User: The target is a bacterial SH3 domain protein from Comamonadaceae: MRVLKRQGKWVQVQDFENDRGWVYAPLTSRTPYHIVKANVANIRTGPGTKYRVIARASRGDLLRTKAKKTGWVKVEQSNGQMGWMSKKLVWGW

The starting antibody Fv is: VH: DVQLQESGPGLVKPSQSLSLTCSVTGYGPISDYDYSWIRQFPGNKLEWMGYIYANGRTRFNPSLKSRFSITRDTSKNQFFLKLNSVTTEDTATYYCTRNDKSLKVIAFWGQGTSVTVSS VL: DIQLTQTTSSLSASLGDRVTISCRASQDVDEVLNWYQQKPDGTVKLLIYYASNLYSGVPSRFTASGSGRDYSLAISNLEQEDIATYFCQQTIFLPLTFGGGTKLEIK

This is the structural model for those sequences.
């Protein structure tokens, strides 16, 4: 996945199949975002596979980045649900 | 109670196109769910061929390259596969499937239809 | 692509036994792994979704567990109706992939 260009709150990206699309990226807050690349992505109570799954995200979902730890990101779904996700499941900052 | 039924020719000659129909009966229009085609080769190997999502978008297994497409007719509650330029390697039982409504998991399978590619 | 390996291609057991079927993924699938039963007539049913959750209508004698790359399905108190081939399947990344299957026979 690569960022190609930005227009307002939208960012044009190119996925691994060379398809182009636009994703939401609120630049006014400087808040980084992740996009789910996995078909199904678990969201956990902590940064590790031993932590309980509390929610799931789907490919293409836009998640706000809240924190980082080696191999893991804390994210917020559009409904406000927060949790930790393996970095292998997402693209982004 | 959803029901899926595959139909189409059981024999196709090499280099021709394979076309199959999945007829969906039971609860709800096909535009509410995600559907797949899956095939099973002689020797039991299963291969996911692709999705058609509720919104009509498709995603295909890269192994099929540009030979494969899925379309649908929501007024008939049917979706279709087309596989171009078949070879004997495409001999398989073809299943159509539906995901669970809320889970991203294949939950309901048709009976399967046997297709032989032979001259 | 993620390969799933079921090293036991067939097994034979007696009514009432407990058996365990293994599945190893070529990479971590984060518990996003399912189990299917295919009867001899070709009928396929979902048994377990997301590593350990029983799908609706599936008897509680089916259980499953695993994490990372290693997963298993256990069948307790085997019944005649359990004669089938069992497949693991990952849905964490496209393309979806299946294990090679484990055929269960009951003597």
């Amino acid at each position: 996945m690569r960022v190609l260009k930005r227009q307002g709150k939208w960012v044009q990206v190119q996925d691994f199949e060379n398809d182009r699309g636009w994703v939401y990226a609120p630049l006014t807050s400087r808040t980084p975002y992740h996009i789910v690349k996995a078909n199904v992505a678990n969201i956990r109570t902590g940064p590790g596979t031993k932590y309980r799954v509390i929610a799931r995200a789907s490919r293409g979902d836009l998640l706000r980045t809240k924190a980082k730890k080696t191999g893991w990101v804390k994210v917020e779904q559009s409904n406000g649900q927060m949790g930790w996700m393996s970095k292998k499941l997402v693209w982004g900052w | 109670d959803v029901q899926l039924q595959e139909s189409g020719p059981g024999l196709v000659k090499p280099s021709q196109s394979l076309s199959l129909t999945c007829s969906v009966t039971g609860y709800g229009p096909i535009s509410d769910y995600d559907y797949s085609w899956i095939r099973q080769f002689p020797g039991n190997k299963l291969e996911w061929m692709g999705y058609i999502y509720a919104n009509g978008r498709t995603r295909f297994n890269p192994s099929l390259k540009s030979r494969f497409s899925i379309t649908r007719d929501t007024s008939k509650n049917q979706f279709f596969l087309k596989l171009n330029s078949v070879t004997t390697e495409d001999t398989a039982t073809y299943y159509c499937t539906r995901n669970d409504k809320s889970l991203k998991v294949i939950a309901f399978w048709g009976q399967g239809t046997s297709v032989t590619v032979s001259s | 692509d993620i390969q799933l390996t079921q090293t036991t291609s067939s097994l034979s057991a007696s009514l009432g036994d407990r058996v365990t079927i293994s599945c190893r993924a070529s990479q971590d699938v984060d518990e996003v792994l399912n189990w299917y039963q295919q009867k001899p007539d070709g009928t396929v049913k979902l048994l377990i979704y997301y590593a350990s959750n029983l799908y609706s209508g599936v008897p509680s004698r089916f259980t499953a567990s695993g994490s990372g790359r290693d997963y298993s399905l256990a069948i307790s108190n085997l019944e005649q109706e359990d004669i089938a081939t069992y497949f693991c399947q990952q849905t964490i990344f496209l393309p979806l992939t299946f294990g090679g299957g484990t055929k269960l026979e009951i003597k």

How does it sit?

Model: Mostly on its light chain. H: and L: mark heavy and light chain residues, target residues have no prefix, and numbering is sequential along each chain. L:Asp30 and L:Glu31 form salt bridges with Arg44, L:Val32 and L:Tyr50 cover Val40, and CDR-L3 hydrogen-bonds to Asn39 and rests against Leu89. All structures and binding effects here are computed, with no experimental test.

User: What does L:Leu94→Glu in CDR-L3 do?

Model: It is predicted to be harmless, but no gain, so the start remains the current lead. Leucine lies against Asn39, whereas glutamate only grazes it, and L:Thr91 loses its side-chain hydrogen bond there.

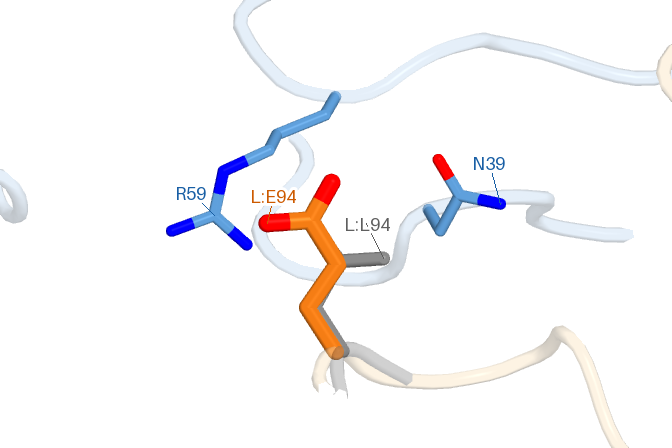
L:Leu94→Glu near Asn39 and Arg59, with the old side chain gray, the new orange and target residues blue. Here and below, any dashes link polar atoms that lie close in one sampled model; the text goes by what most predictions agree on, which may be fewer bonds.

User: And H:Arg59→Tyr in CDR-H2 with L:Thr91→Pro in CDR-L3?

Model: The pair ranks better and becomes the current lead. Tyrosine removes a positive charge near the target's Arg59, plausibly easing repulsion. Proline gives up threonine's side-chain hydrogen bond to Asn39 but keeps the backbone one. Neither swap can be credited alone.

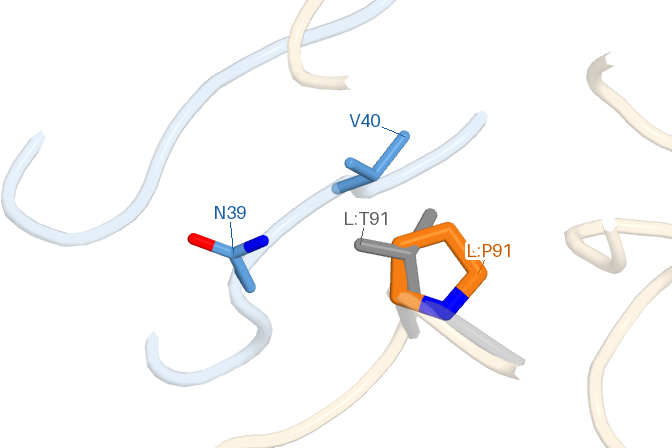
L:Thr91→Pro beside Asn39 and Val40.

User: What about H:Lys104→Asn in CDR-H3 with L:Tyr50→Gln in CDR-L2?

Model: The predicted effect is strongly negative. Asparagine still meets Val40, and glutamine hydrogen-bonds to Arg56, but Val40 loses both the tyrosine ring and L:Val32. Uncovering this nonpolar side chain may outweigh the new bond.

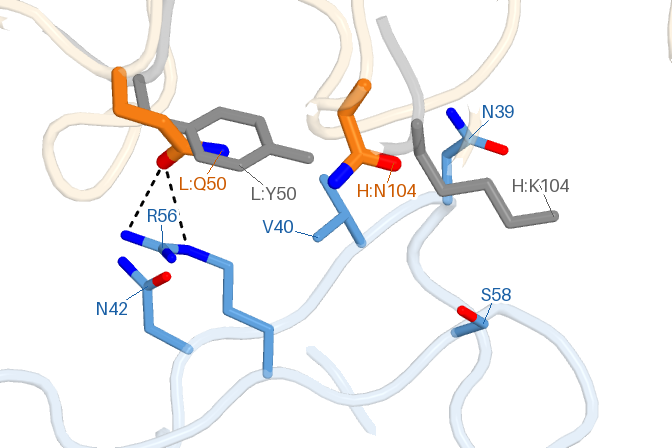
L:Tyr50→Gln and H:Lys104→Asn around Val40, Arg56 and Ser58.

User: How does H:Tyr51→His in CDR-H2 fare with L:Asp30→Ala in CDR-L1?

Model: It ranks far worse. The binder cannot be placed reliably, so its new contacts are unknown. The tyrosine only brushes Asn39, while alanine cannot reproduce aspartate's side-chain bonds to Asn42 and Arg44, a plausible but unisolated cause.

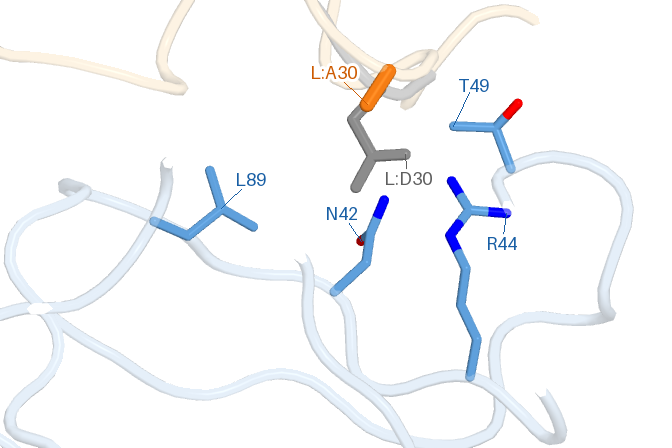
L:Asp30→Ala with Asn42 and Arg44.

User: Next, H:Lys104→His with L:Phe93→Tyr in CDR-L3?

Model: This round comes out behind in the prediction. Histidine stays on Val40 and adds a hydrogen bond to Ser58. Tyrosine keeps Ala38 and Leu89 but loses Lys37, and L:Val32 leaves Val40. The lost packing may matter more than the added bond.

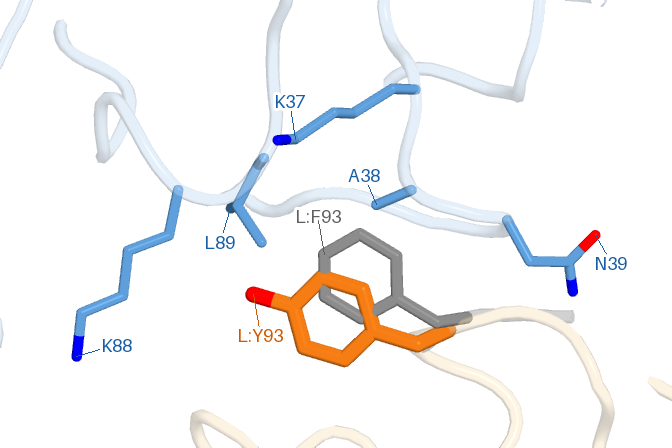
L:Phe93→Tyr among Lys37, Ala38 and Leu89.

User: What if CDR-L1 takes L:Asp30→Ser and L:Glu31→Asp?

Model: The calculation strongly disfavors that. L:Asp31 preserves its salt bridge with Arg44, but serine offers only backbone hydrogen bonds to Asn42 and Arg44. This suggests that the arginine prefers two acidic partners, though shortening L:Glu31 could also cost something.

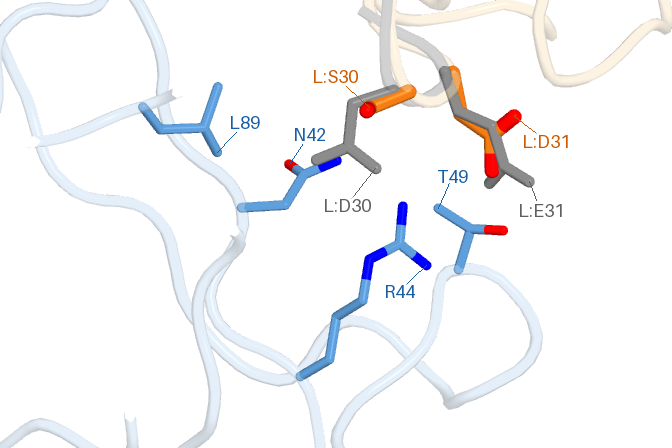
L:Asp30→Ser and L:Glu31→Asp near Asn42 and Arg44.

User: And L:Leu94→Thr alone?

Model: It is predicted to be very harmful. The shorter, branched threonine loses leucine's packing against Asn39 and only skims Arg59. Yet glutamate loses that packing harmlessly in the starting design, so the contacts do not explain the size of this drop.

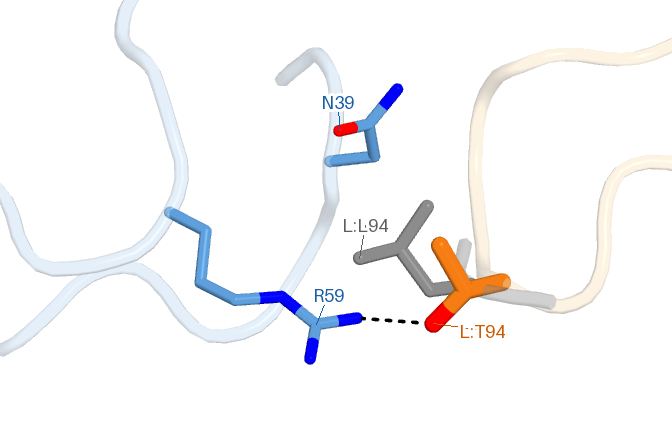
L:Leu94→Thr with Asn39 and Arg59.

User: What does H:Pro29→Ser in CDR-H1 do?

Model: The predicted effect is neutral, and the swap is not kept. Neither residue makes lasting contact with the target.

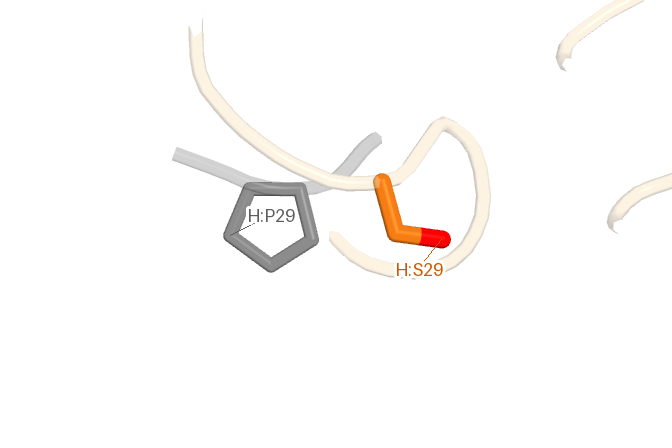
H:Pro29→Ser, with no target residue near enough to draw.

User: How about H:Ile30→Phe in CDR-H1 with L:Asp30→Glu?

Model: Together they come out ahead in the prediction, and both enter the current lead. The heavy chain position has no stable target contact either way. Glutamate keeps the Arg44 salt bridge and the backbone bond to Asn42, and its longer side chain trades a hydrogen bond with Asn42 for contact with Thr49. H:Lys104 also leaves Val40.

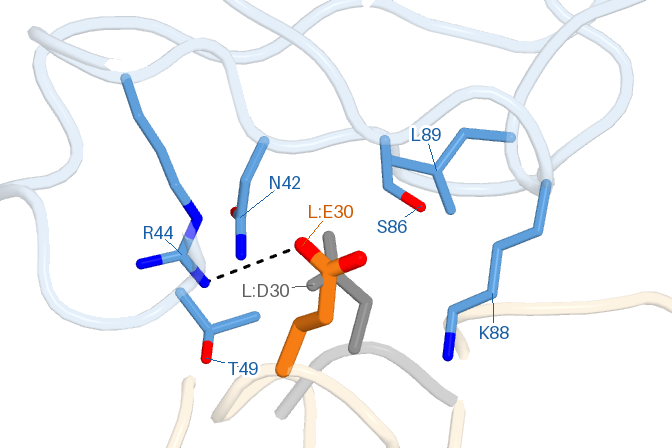
L:Asp30→Glu beside Asn42, Arg44 and Thr49.

User: What happens on reversing just one, with L:Glu30→Asp?

Model: That ranks worse, so glutamate stays. Aspartate regains the side-chain bond to Asn42 but loses Thr49, and the backbone bond between L:Ile92 and Val40 disappears. This isolates a predicted benefit of glutamate, whose reach may let it hold Arg44 while CDR-L3 stays seated.

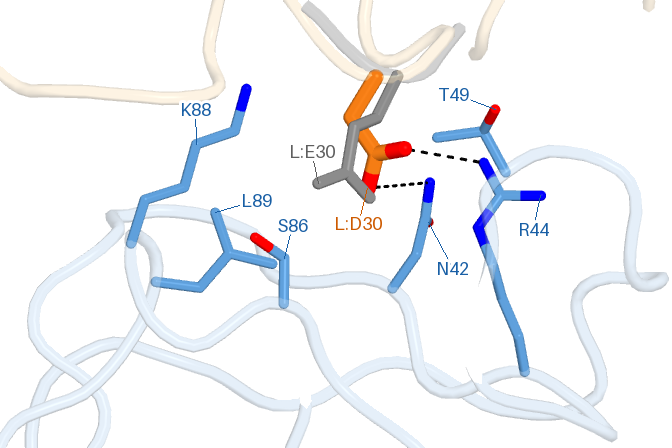
L:Glu30→Asp beside Asn42, Arg44 and Thr49.

User: And L:Tyr50→Pro?

Model: Its predicted effect is sharply negative. Tyrosine spans Val40 and Arg56, while proline scarcely reaches Arg56. The L:Glu31 salt bridge and the L:Ile92 backbone bond to Val40 also go, suggesting that losing the ring or constraining the loop disturbs neighboring contacts.

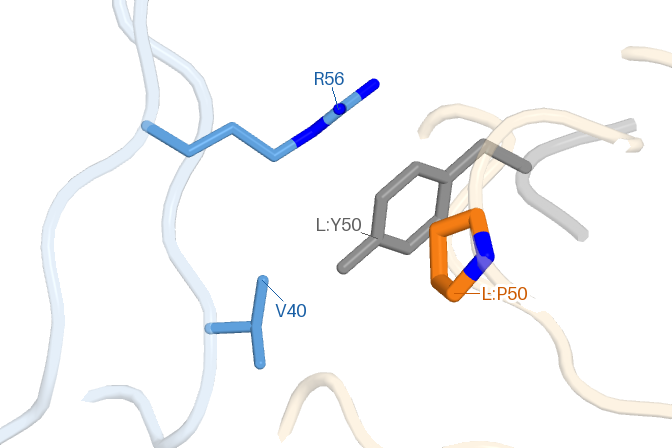
L:Tyr50→Pro near Val40 and Arg56.

User: What about H:Tyr51→Asn with L:Leu94→His?

Model: They fall far behind in the prediction. Asparagine loses tyrosine's faint contact with Asn39. In the current lead, leucine meets both Asn39 and Arg59, and histidine keeps only Asn39. A new backbone bond from L:Glu30 to Arg44 apparently fails to compensate.

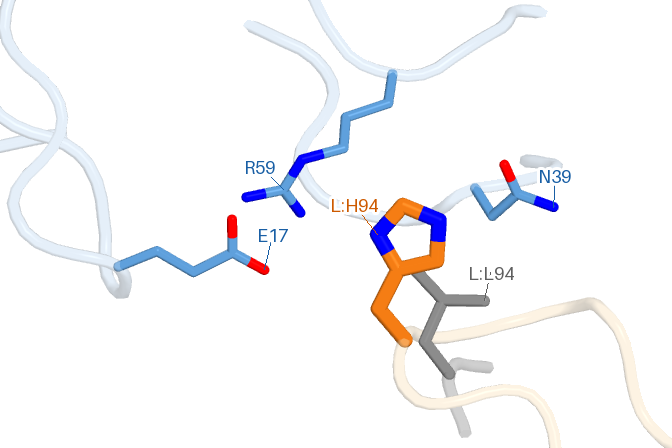
L:Leu94→His with Glu17, Asn39 and Arg59.

User: And H:Tyr51→Leu with L:Leu94→Trp?

Model: This pair also ranks far worse. H:Leu51 has no stable target contact. Tryptophan retains Asn39 and Arg59, but L:Ile92 loses its backbone bond to Val40. The bulky ring may displace CDR-L3, although removing the tyrosine could contribute.

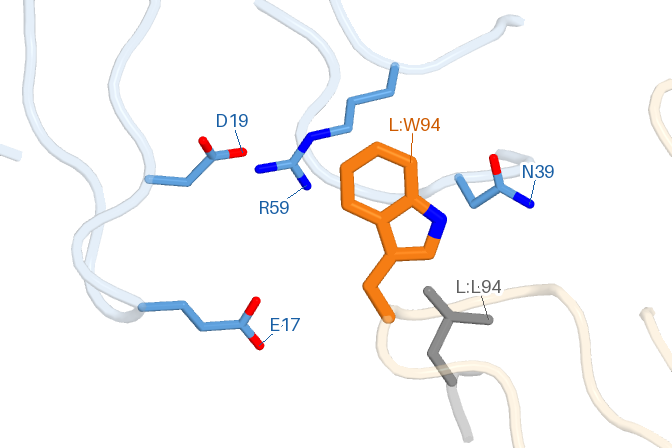
L:Leu94→Trp with Glu17, Asp19, Asn39 and Arg59.

User: How do H:Tyr51→Arg and H:Tyr53→Arg in CDR-H2 fare?

Model: They are disfavored by the calculation. Where the tyrosines make only glancing contact, H:Arg51 hydrogen-bonds to Asn39, and H:Arg53 lies against Arg59 and bonds to its backbone. However, the L:Ile92 bond to Val40 is lost again. That loss, or extra positive charge near Arg59, may outweigh the gains.

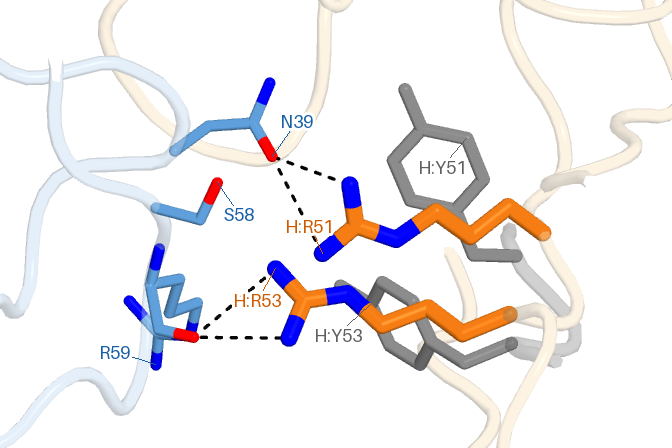
H:Tyr51→Arg and H:Tyr53→Arg near Asn39, Ser58 and Arg59.

User: What does L:Pro91→Ile do?

Model: It is predicted to be helpful and joins the current lead. The backbone hydrogen bond to Asn39 survives, and isoleucine adds packing against Val40. Its branched hydrocarbon side chain suits valine, so fuller burial probably explains the gain.

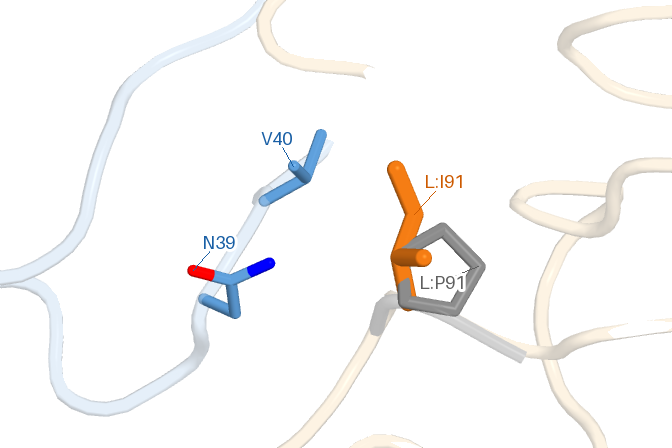
L:Pro91→Ile beside Asn39 and Val40.

User: And L:Tyr50→Val with L:Leu94→Gln?

Model: The calculation heavily disfavors this round. Valine keeps Arg56 but loses Val40. Glutamine stays against Asn39 and adds a hydrogen bond, and L:Leu96 now touches Asn39 too. The missing ring may again be costly, but the two swaps cannot be separated.

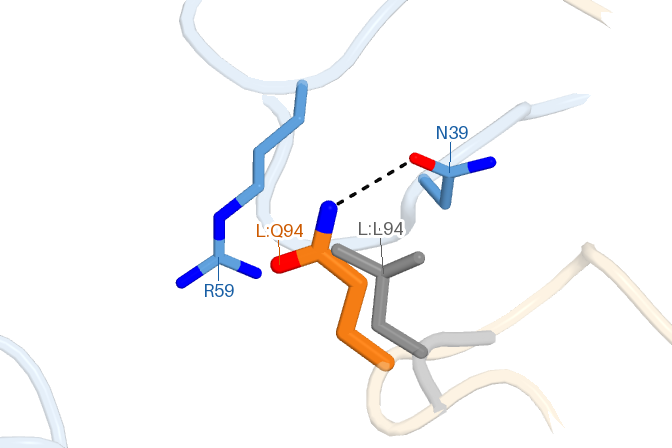
L:Leu94→Gln with Asn39 and Arg59.

User: Which design is best overall?

Model: The one carrying H:Ile30→Phe, H:Arg59→Tyr, L:Asp30→Glu and L:Thr91→Ile, reached through proline. It ranks far better than the start. Its confidently modeled interface also includes a salt bridge from H:Arg57 to Glu17 and a backbone hydrogen bond from L:Asp28 to Lys88.

Its sequence is: VH: DVQLQESGPGLVKPSQSLSLTCSVTGYGPFSDYDYSWIRQFPGNKLEWMGYIYANGRTYFNPSLKSRFSITRDTSKNQFFLKLNSVTTEDTATYYCTRNDKSLKVIAFWGQGTSVTVSS VL: DIQLTQTTSSLSASLGDRVTISCRASQDVEEVLNWYQQKPDGTVKLLIYYASNLYSGVPSRFTASGSGRDYSLAISNLEQEDIATYFCQQIIFLPLTFGGGTKLEIK

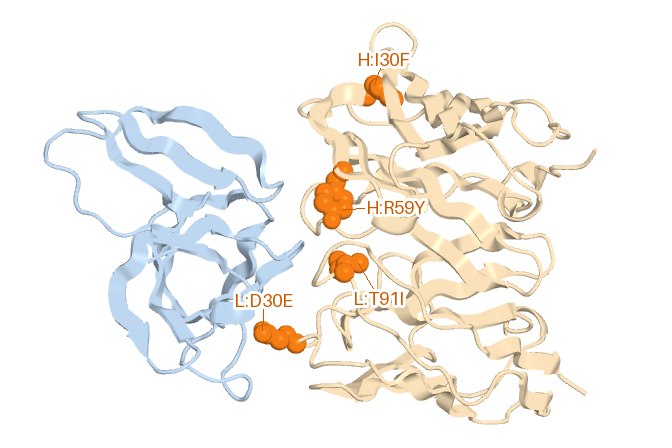
The final complex, with the target pale blue, the binder pale orange and side chains that differ from the start as orange spheres.

User: So what does this target want from a binder?

Model: The predictions favor nonpolar cover over Val40, from L:Ile91, L:Val32 and the ring of L:Tyr50, which also meets Arg56. They favor two acids facing Arg44, L:Glu30 and L:Glu31, with the longer glutamate preferred at the first. CDR-L3 does best with L:Ile92 paired to the backbone of Asn39 and Val40, L:Phe93 against Ala38 and Leu89, and L:Leu94 against Asn39.

They argue against removing the L:Tyr50 ring or placing threonine at L:94 and, less certainly because those swaps come in pairs, against positive charge near Arg59 or replacing H:Tyr51. Added hydrogen bonds do not rescue designs that give up packing or backbone pairing at Val40.